Target, a bacterial HTH merR-type domain-containing protein: MSKCMIESKPMVDPAGVYSVKRTCAKLEISYKTLRSYRMKGLIQPMNPTTSRRLKYTGQSILDCWSKICLL

Starting binder, a nanobody (VHH), numbered sequentially rather than by an antibody scheme: QLQLQESGPGLVKPSETLSLTCTVSGGSIDSDVYAWGWIRQPPGKGLEWIGHIGLFERTRYNPSLENRVTISVDTSKNQFSLKLSSVTAADTAVYYCARFDLGPSGSLEVDVRGQGTLVTVSS

This is the structural model for those sequences.
Amino acid sequence: MSKCMIESKPMVDPAGVYSVKRTCAKLEISYKTLRSYRMKGLIQPMNPTTSRRLKYTGQSILDCWSKICLL
Amino acid sequence: QLQLQESGPGLVKPSETLSLTCTVSGGSIDSDVYAWGWIRQPPGKGLEWIGHIGLFERTRYNPSLENRVTISVDTSKNQFSLKLSSVTAADTAVYYCARFDLGPSGSLEVDVRGQGTLVTVSS
């Protein structure tokens, strides 16, 4: 069975709060890709999307990772 | 509007390789949010997933076919392809290329599908 291309589970605290930059680093994706995932509903920030700086919980990063493994 | 079109020989001899190309128009092959791949429908049977290529060009194949299947992408031509080796009559089917979209719940769904092309394996 093929493994997920992103083989290492992101090392995050599920209750932690992560910036856009750190979220991209943990998922090993670009800012453009993170934006696409947000717009598709694969990940949702913990604050309103009109906010100047979006934040993501560690759990949201883990949930996103588990979904993108299907690609 | 994105469209997918299959091309390739409609007749393939047993033991040879089935080779199809999917040409994408009205958009680009973007594998960071989509997967691109192939399904088929043998006569009188249901749809069968063959495989797809996605994030970081990672391929995933139906386990029943994986030893015989290669899917590749050529972004410069905006095309992706299927090769299925060592075909038998059981491989006779209508072949569709498809774009698969990852939904919010984490399931892959066929988003856009080609019209299909019949490939017959016969002597």

The site combined the target's N-terminal stretch, the helix carrying Y37 and K40, and the mostly hydrophobic C-terminal end, K67 to L71. Binder D32 and V33 in CDR1 lay against the helix. In CDR2, L55 and F56 met target I6, while R58 hydrogen-bonded to the backbone at both ends of the target. In CDR3, D101 paired with target K40, L102 sat among target L42, I68, L70 and L71, and the P104 backbone hydrogen-bonded to target K67.

All structures and rankings here were predicted computationally, and none was checked by experiment. Each mutant was made from and compared with the reference, the best binder up to that point.

## Mutant 1

L55->M, R60->L and L102->V together ranked lower than the starting design. Binder L55 had rested on target I6 and L102 on the hydrophobic cluster, while R60 had only grazed the target's last residues. The mutant could not be placed reliably, so no single edit could be blamed.

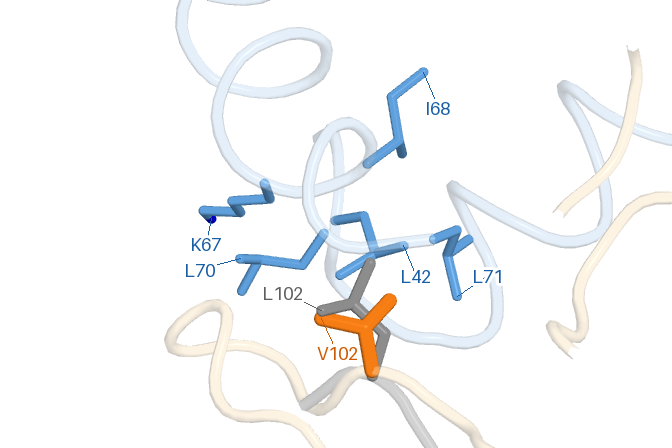
L102->V beside target L42, K67, I68, L70 and L71, with the old side chain gray, the new one orange and target residues blue. Here and below, any dashes link polar atoms that lie close in one sampled model; the description keeps to bonds found in a majority of the models.

## Mutant 2

L55->V alone also ranked lower. Valine is shorter than leucine and may have struggled to reach target I6, though there was no dependable pose to confirm this.

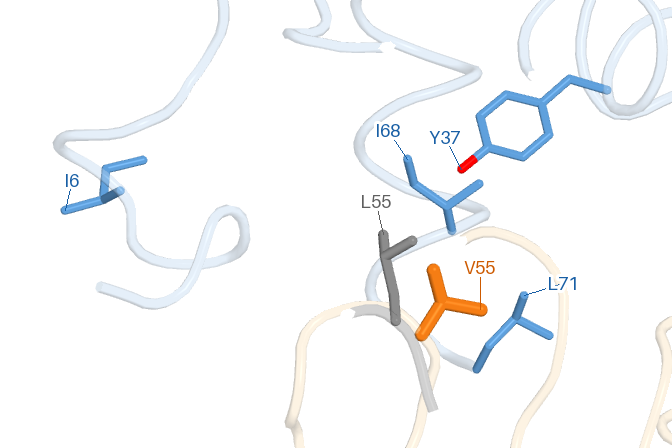
L55->V with target I6, Y37, I68 and L71.

## Mutant 3

R58->Y lowered the ranking. The arginine had hydrogen-bonded to the backbone of target K3, C69 and L71. The mutant's placement was uncertain, but a rigid tyrosine with a single hydroxyl probably could not reproduce that bridge.

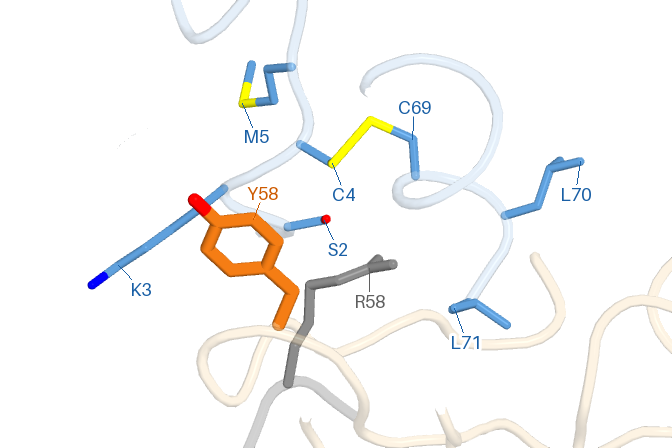
R58->Y with target S2 to M5 and C69 to L71.

## Mutant 4

L55->M, L102->V and G103->S ranked higher, and all three were carried into the new reference. Binder M55 reached target I29 as well as I6. The smaller V102 lay against target K67, L70 and L71, while S103, like the glycine, only brushed target L42. Binder A35 and H52 gained packing on target L71, and F56 left target M5.

A closer fit around the target's C-terminus may explain the gain. Mutant 1 shared two of these edits, so the difference between them lay in R60->L, G103->S or both.

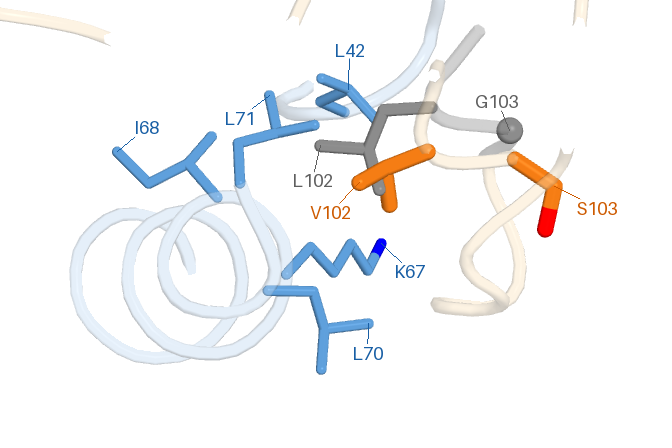
L102->V and G103->S with target L42, K67, I68, L70 and L71.

## Mutant 5

With A35->V, M55->L and R58->Y, the design ranked far lower. In the reference, binder A35 touched target L71, M55 touched target I6 and I29, and R58 formed a salt bridge with target E7. No trustworthy pose emerged. Tyrosine at 58 had already hurt alone, making it a plausible contributor.

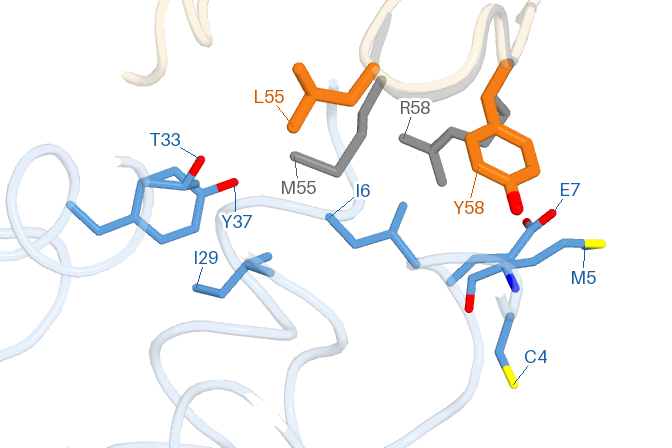
R58->Y and M55->L, laid onto the reference pose, near target I6, E7, I29 and T33.

## Mutant 6

Y34->D with R60->Y ranked far lower. Binder Y34 had only skimmed target K40 and L71, whereas R60 by now hydrogen-bonded to the backbone of target C69. Without a reliable pose, losing that bond could not be weighed against exchanging a CDR1 ring for a charge.

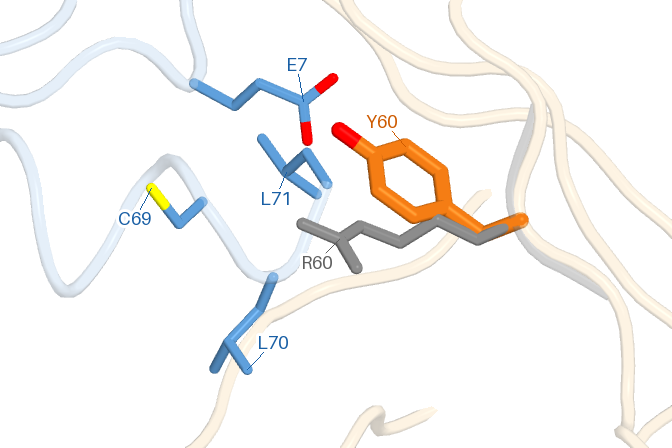
R60->Y, overlaid on the reference pose, with target E7, C69, L70 and L71.

## Mutant 7

The CDR3 pair S107->A and L108->S ranked far below the reference. Binder L108 had packed against target L70, which S107 hardly reached. A small polar serine would plausibly forfeit that hydrophobic contact, although the new complex was too uncertain to show it.

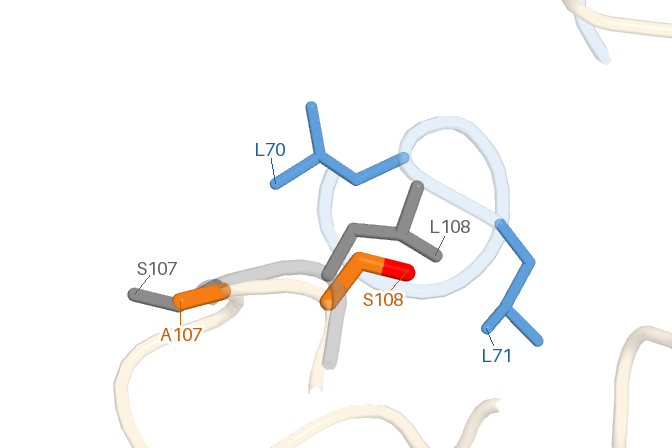
L108->S and S107->A with target L70 and L71.

## Mutant 8

V33->H, M55->A and P104->R ranked lower. Binder H33 added hydrogen bonds to target S36 and K40, and R104 added one to the target K40 backbone. However, A55 gave up the packing on target I6 and I29, binder H52 left target L71, and R58 lost its bond to target C69. The new polar contacts apparently did not repay these losses.

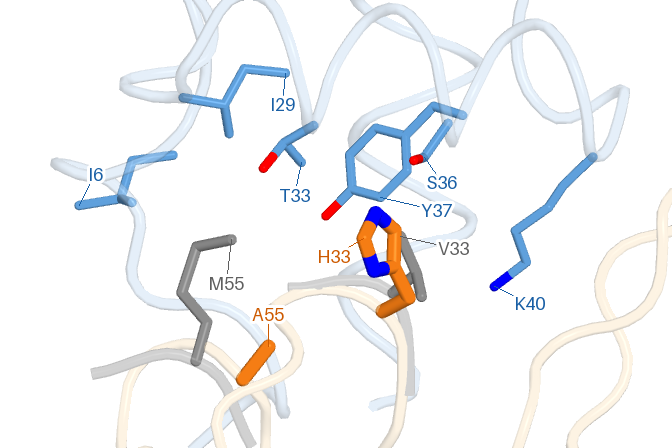
V33->H and M55->A with target I6, I29, S36, Y37 and K40.

## Mutant 9

D101->R, a charge reversal, ranked higher and became the reference. The salt bridge to target K40 disappeared, and the arginine merely grazed target L71. The gains came in CDR1: binder Y34 hydrogen-bonded to target K40, and D32 traded its bond to target T33 for one to S36 and a salt bridge with target K32. The benefit therefore seemed indirect, perhaps from freeing the target's K40 for a different partner.

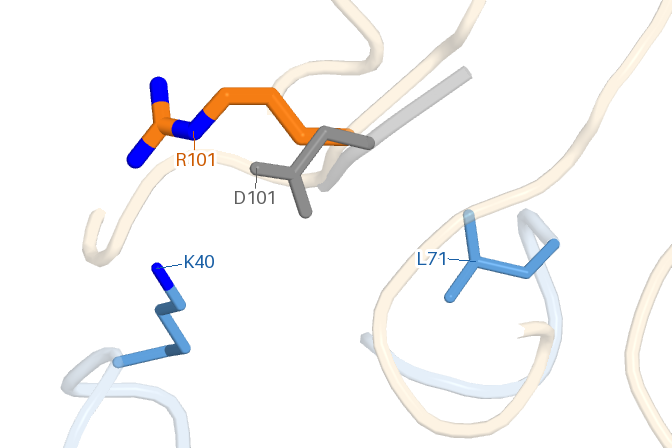
D101->R with target K40 and L71.

## Mutant 10

R58->I plus R60->K ranked far lower. Binder K60 kept the backbone bond to target C69 and added one to L71, but I58 lost both the salt bridge with target E7 and its own bond to C69. Binder D32 also slipped from target K32 and S36 back to T33. The contacts pointed to position 58, though the edits were not separated.

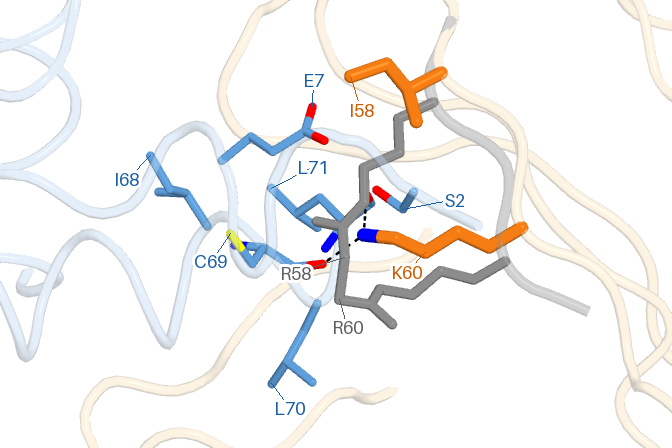
R60->K and R58->I with target S2, E7 and I68 to L71.

## Mutant 11

D32->S ranked lower on its own. The aspartate had engaged target K32, T33 and S36, whereas serine offered only a backbone hydrogen bond to target Y37. Binder V33 also lost target S36, although Y34 gained packing on target K40. A carboxylate seemed better suited to this polar, lysine-bearing part of the helix.

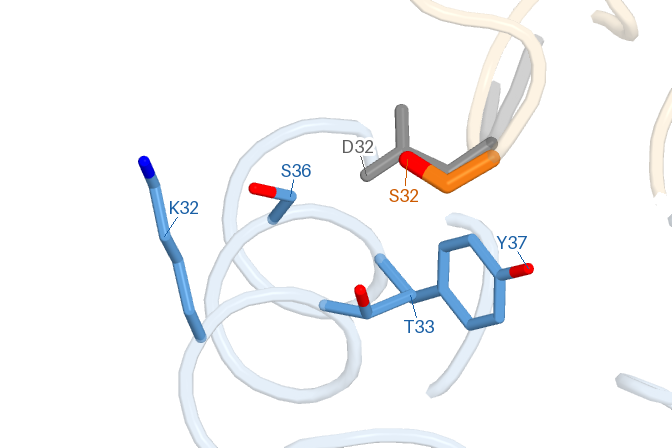
D32->S with target K32, T33, S36 and Y37.

## Mutant 12

The single edit R60->L sent the ranking far lower. Leucine could not hydrogen-bond to the target C69 backbone and made only glancing contact with the C-terminal end. Binder D32 also lost its salt bridge to target K32. The likely problem was surrendering a bond without gaining packing in return.

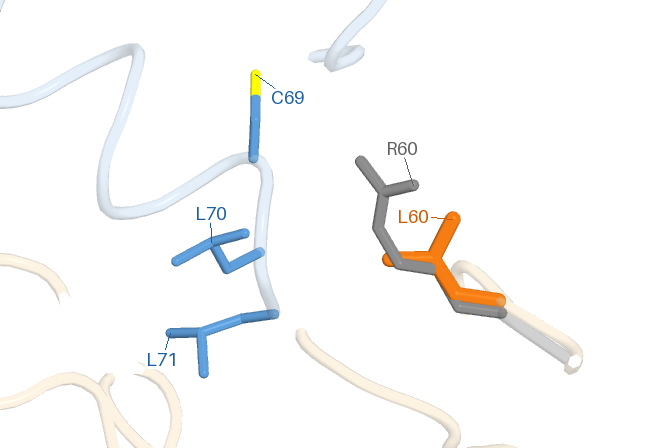
R60->L with target C69, L70 and L71.

## Mutant 13

R60->I with R101->Y ranked higher, and both edits were kept. Binder I60 also gave up the bond to target C69, but unlike leucine it packed against target L70, and R58 gained contact with target I6. Y101 stayed at the fringe of target L71. Isoleucine's branching near the backbone may have suited this spot, but the credit belonged to the pair.

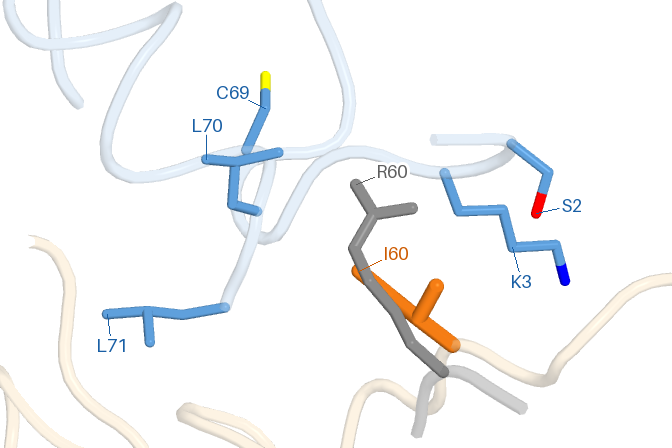
R60->I with target S2, K3, C69, L70 and L71.

## Mutant 14

G54->A, V102->K and L108->I ranked far lower. Binder V102 had nestled among target L42, K67, L70 and L71, while G54 and L108 had little contact. No pose was convincing, but a lysine would be expected to fit poorly among leucines and beside another positive charge.

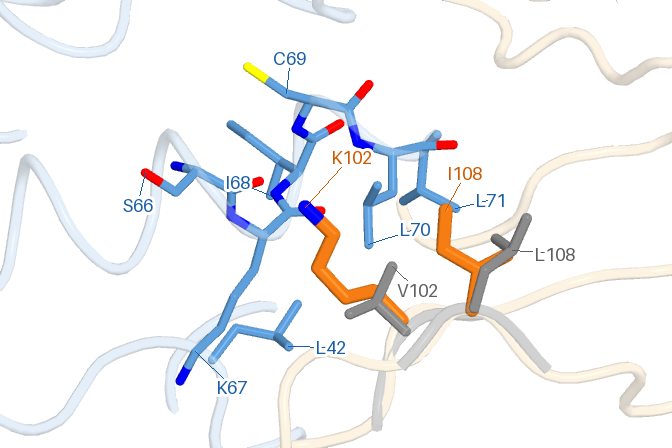
V102->K and L108->I, laid onto the reference pose, with target L42 and S66 to L71.

## Mutant 15

Combining R58->H and P104->E gave a far lower rank. Binder R58 had held target I6 and E7, and P104 had met target G41 and K67. The mutant's position was unresolved. Histidine's shorter reach and usual lack of charge, or a looser CDR3 without proline, could each have contributed.

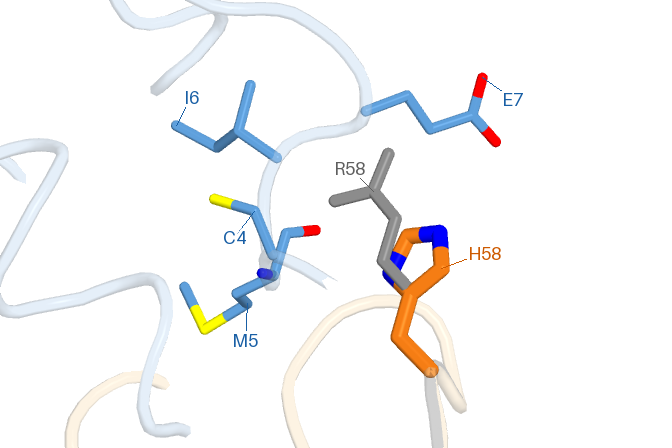
R58->H, overlaid on the reference pose, with target C4, M5, I6 and E7.

## Mutant 16

D32->L, F100->M and P104->A ranked far lower. Binder L32 lost the hydrogen bond that aspartate made to target T33 in this reference, and M55 also came off T33. A104 lost the packing on target G41 and the backbone bond to K67. Position 100 was peripheral before and after, so the other two edits were the likelier causes.

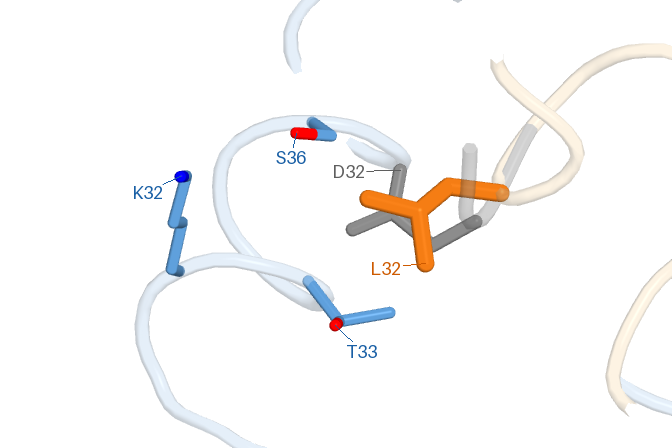
D32->L with target K32, T33 and S36.

## Mutant 17

V102->I ranked lower. Both side chains touched target L42, K67, L70 and L71, so the contacts did not explain the drop. The extra carbon may simply have been harder to accommodate.

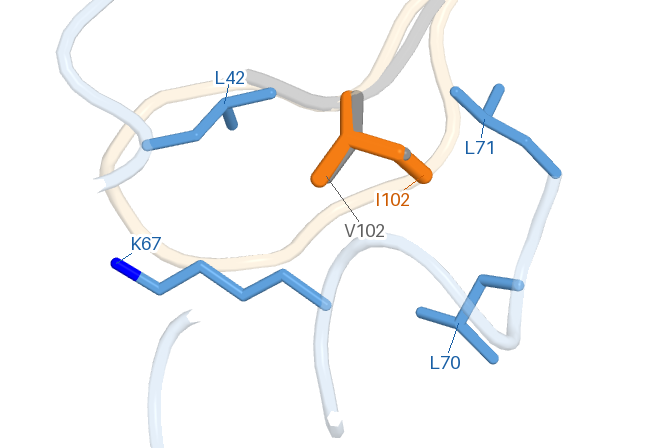
V102->I with target L42, K67, L70 and L71.

## Mutant 18

G54->V and T59->A ranked far below the reference. Binder G54 had scarcely met target L71, T59 had no consistent partner, and the mutant gave no reliable pose. CDR2 may need glycine's small size or backbone freedom, although position 54 was never edited alone.

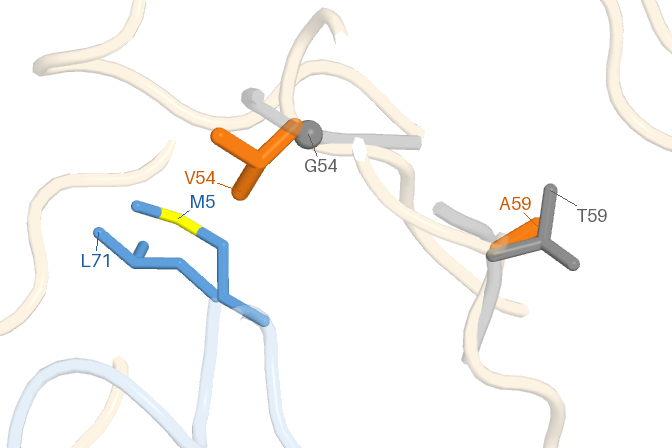
G54->V and T59->A, laid onto the reference pose, with target M5 and L71.

## Mutant 19

D32->N, Y34->V and P104->I ranked far lower. Binder N32 preserved the contacts with target T33, but V34 lost the hydrogen bond to target K40, and I104 lost its hold on target G41 and K67. Binder M55 and R58 also stopped packing on target T33 and I6, respectively. This suggested that the edits at 34 and 104 cost the most.

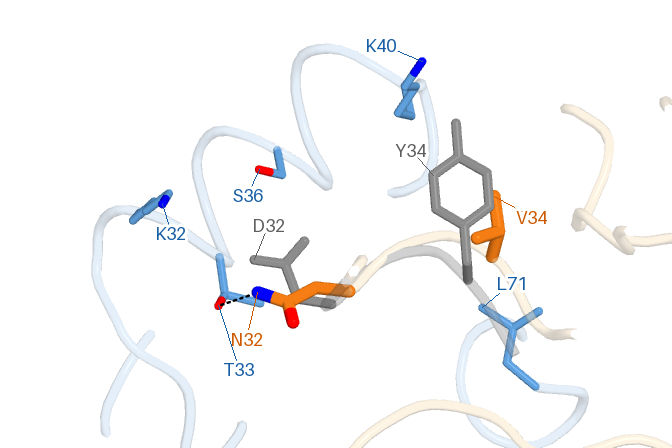
D32->N and Y34->V with target K32, T33, S36, K40 and L71.

## The best design and what the predictions favored

Mutant 13 was the best overall: QLQLQESGPGLVKPSETLSLTCTVSGGSIDSDVYAWGWIRQPPGKGLEWIGHIGMFERTIYNPSLENRVTISVDTSKNQFSLKLSSVTAADTAVYYCARFYVSPSGSLEVDVRGQGTLVTVSS

It carried L55->M, R60->I, D101->Y, L102->V and G103->S, ranked far higher than the start, and had a confidently predicted interface.

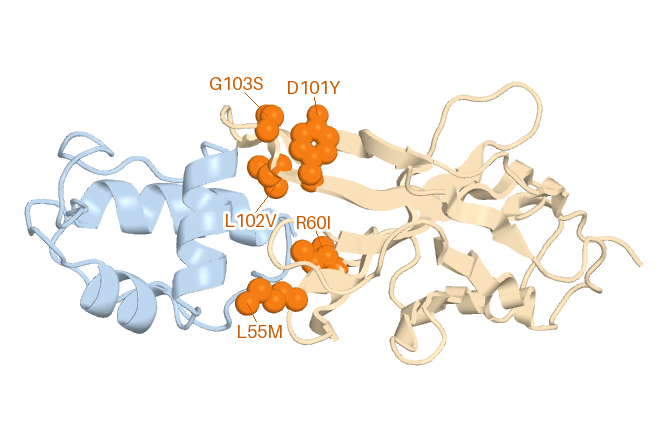
The whole final complex, with the target pale blue, the binder pale orange and side chains that differ from the start as orange spheres.

The predictions favored a snug hydrophobic fit around target L70 and L71, supplied by binder A35, H52, I60 and V102. Shape mattered: valine outranked isoleucine at 102, and position 60 did well with either an arginine bonding to the backbone or, alongside Y101, an isoleucine that packed. The target's N-terminal stretch favored long side chains, with methionine at binder 55 and arginine at 58 reaching target M5 and E7, respectively.

Along the target helix, the favored polar partners were aspartate at binder 32 and tyrosine at 34, flanking the packing of V33. A salt bridge from binder 101 to target K40 was dispensable, while proline at 104 sat well against target G41 and K67.

Single edits argued against serine at binder 32, valine at 55, tyrosine at 58 and leucine at 60. Combined edits argued, less directly, against a charge at 102, a small polar residue at 108, and replacing Y34, G54 or P104.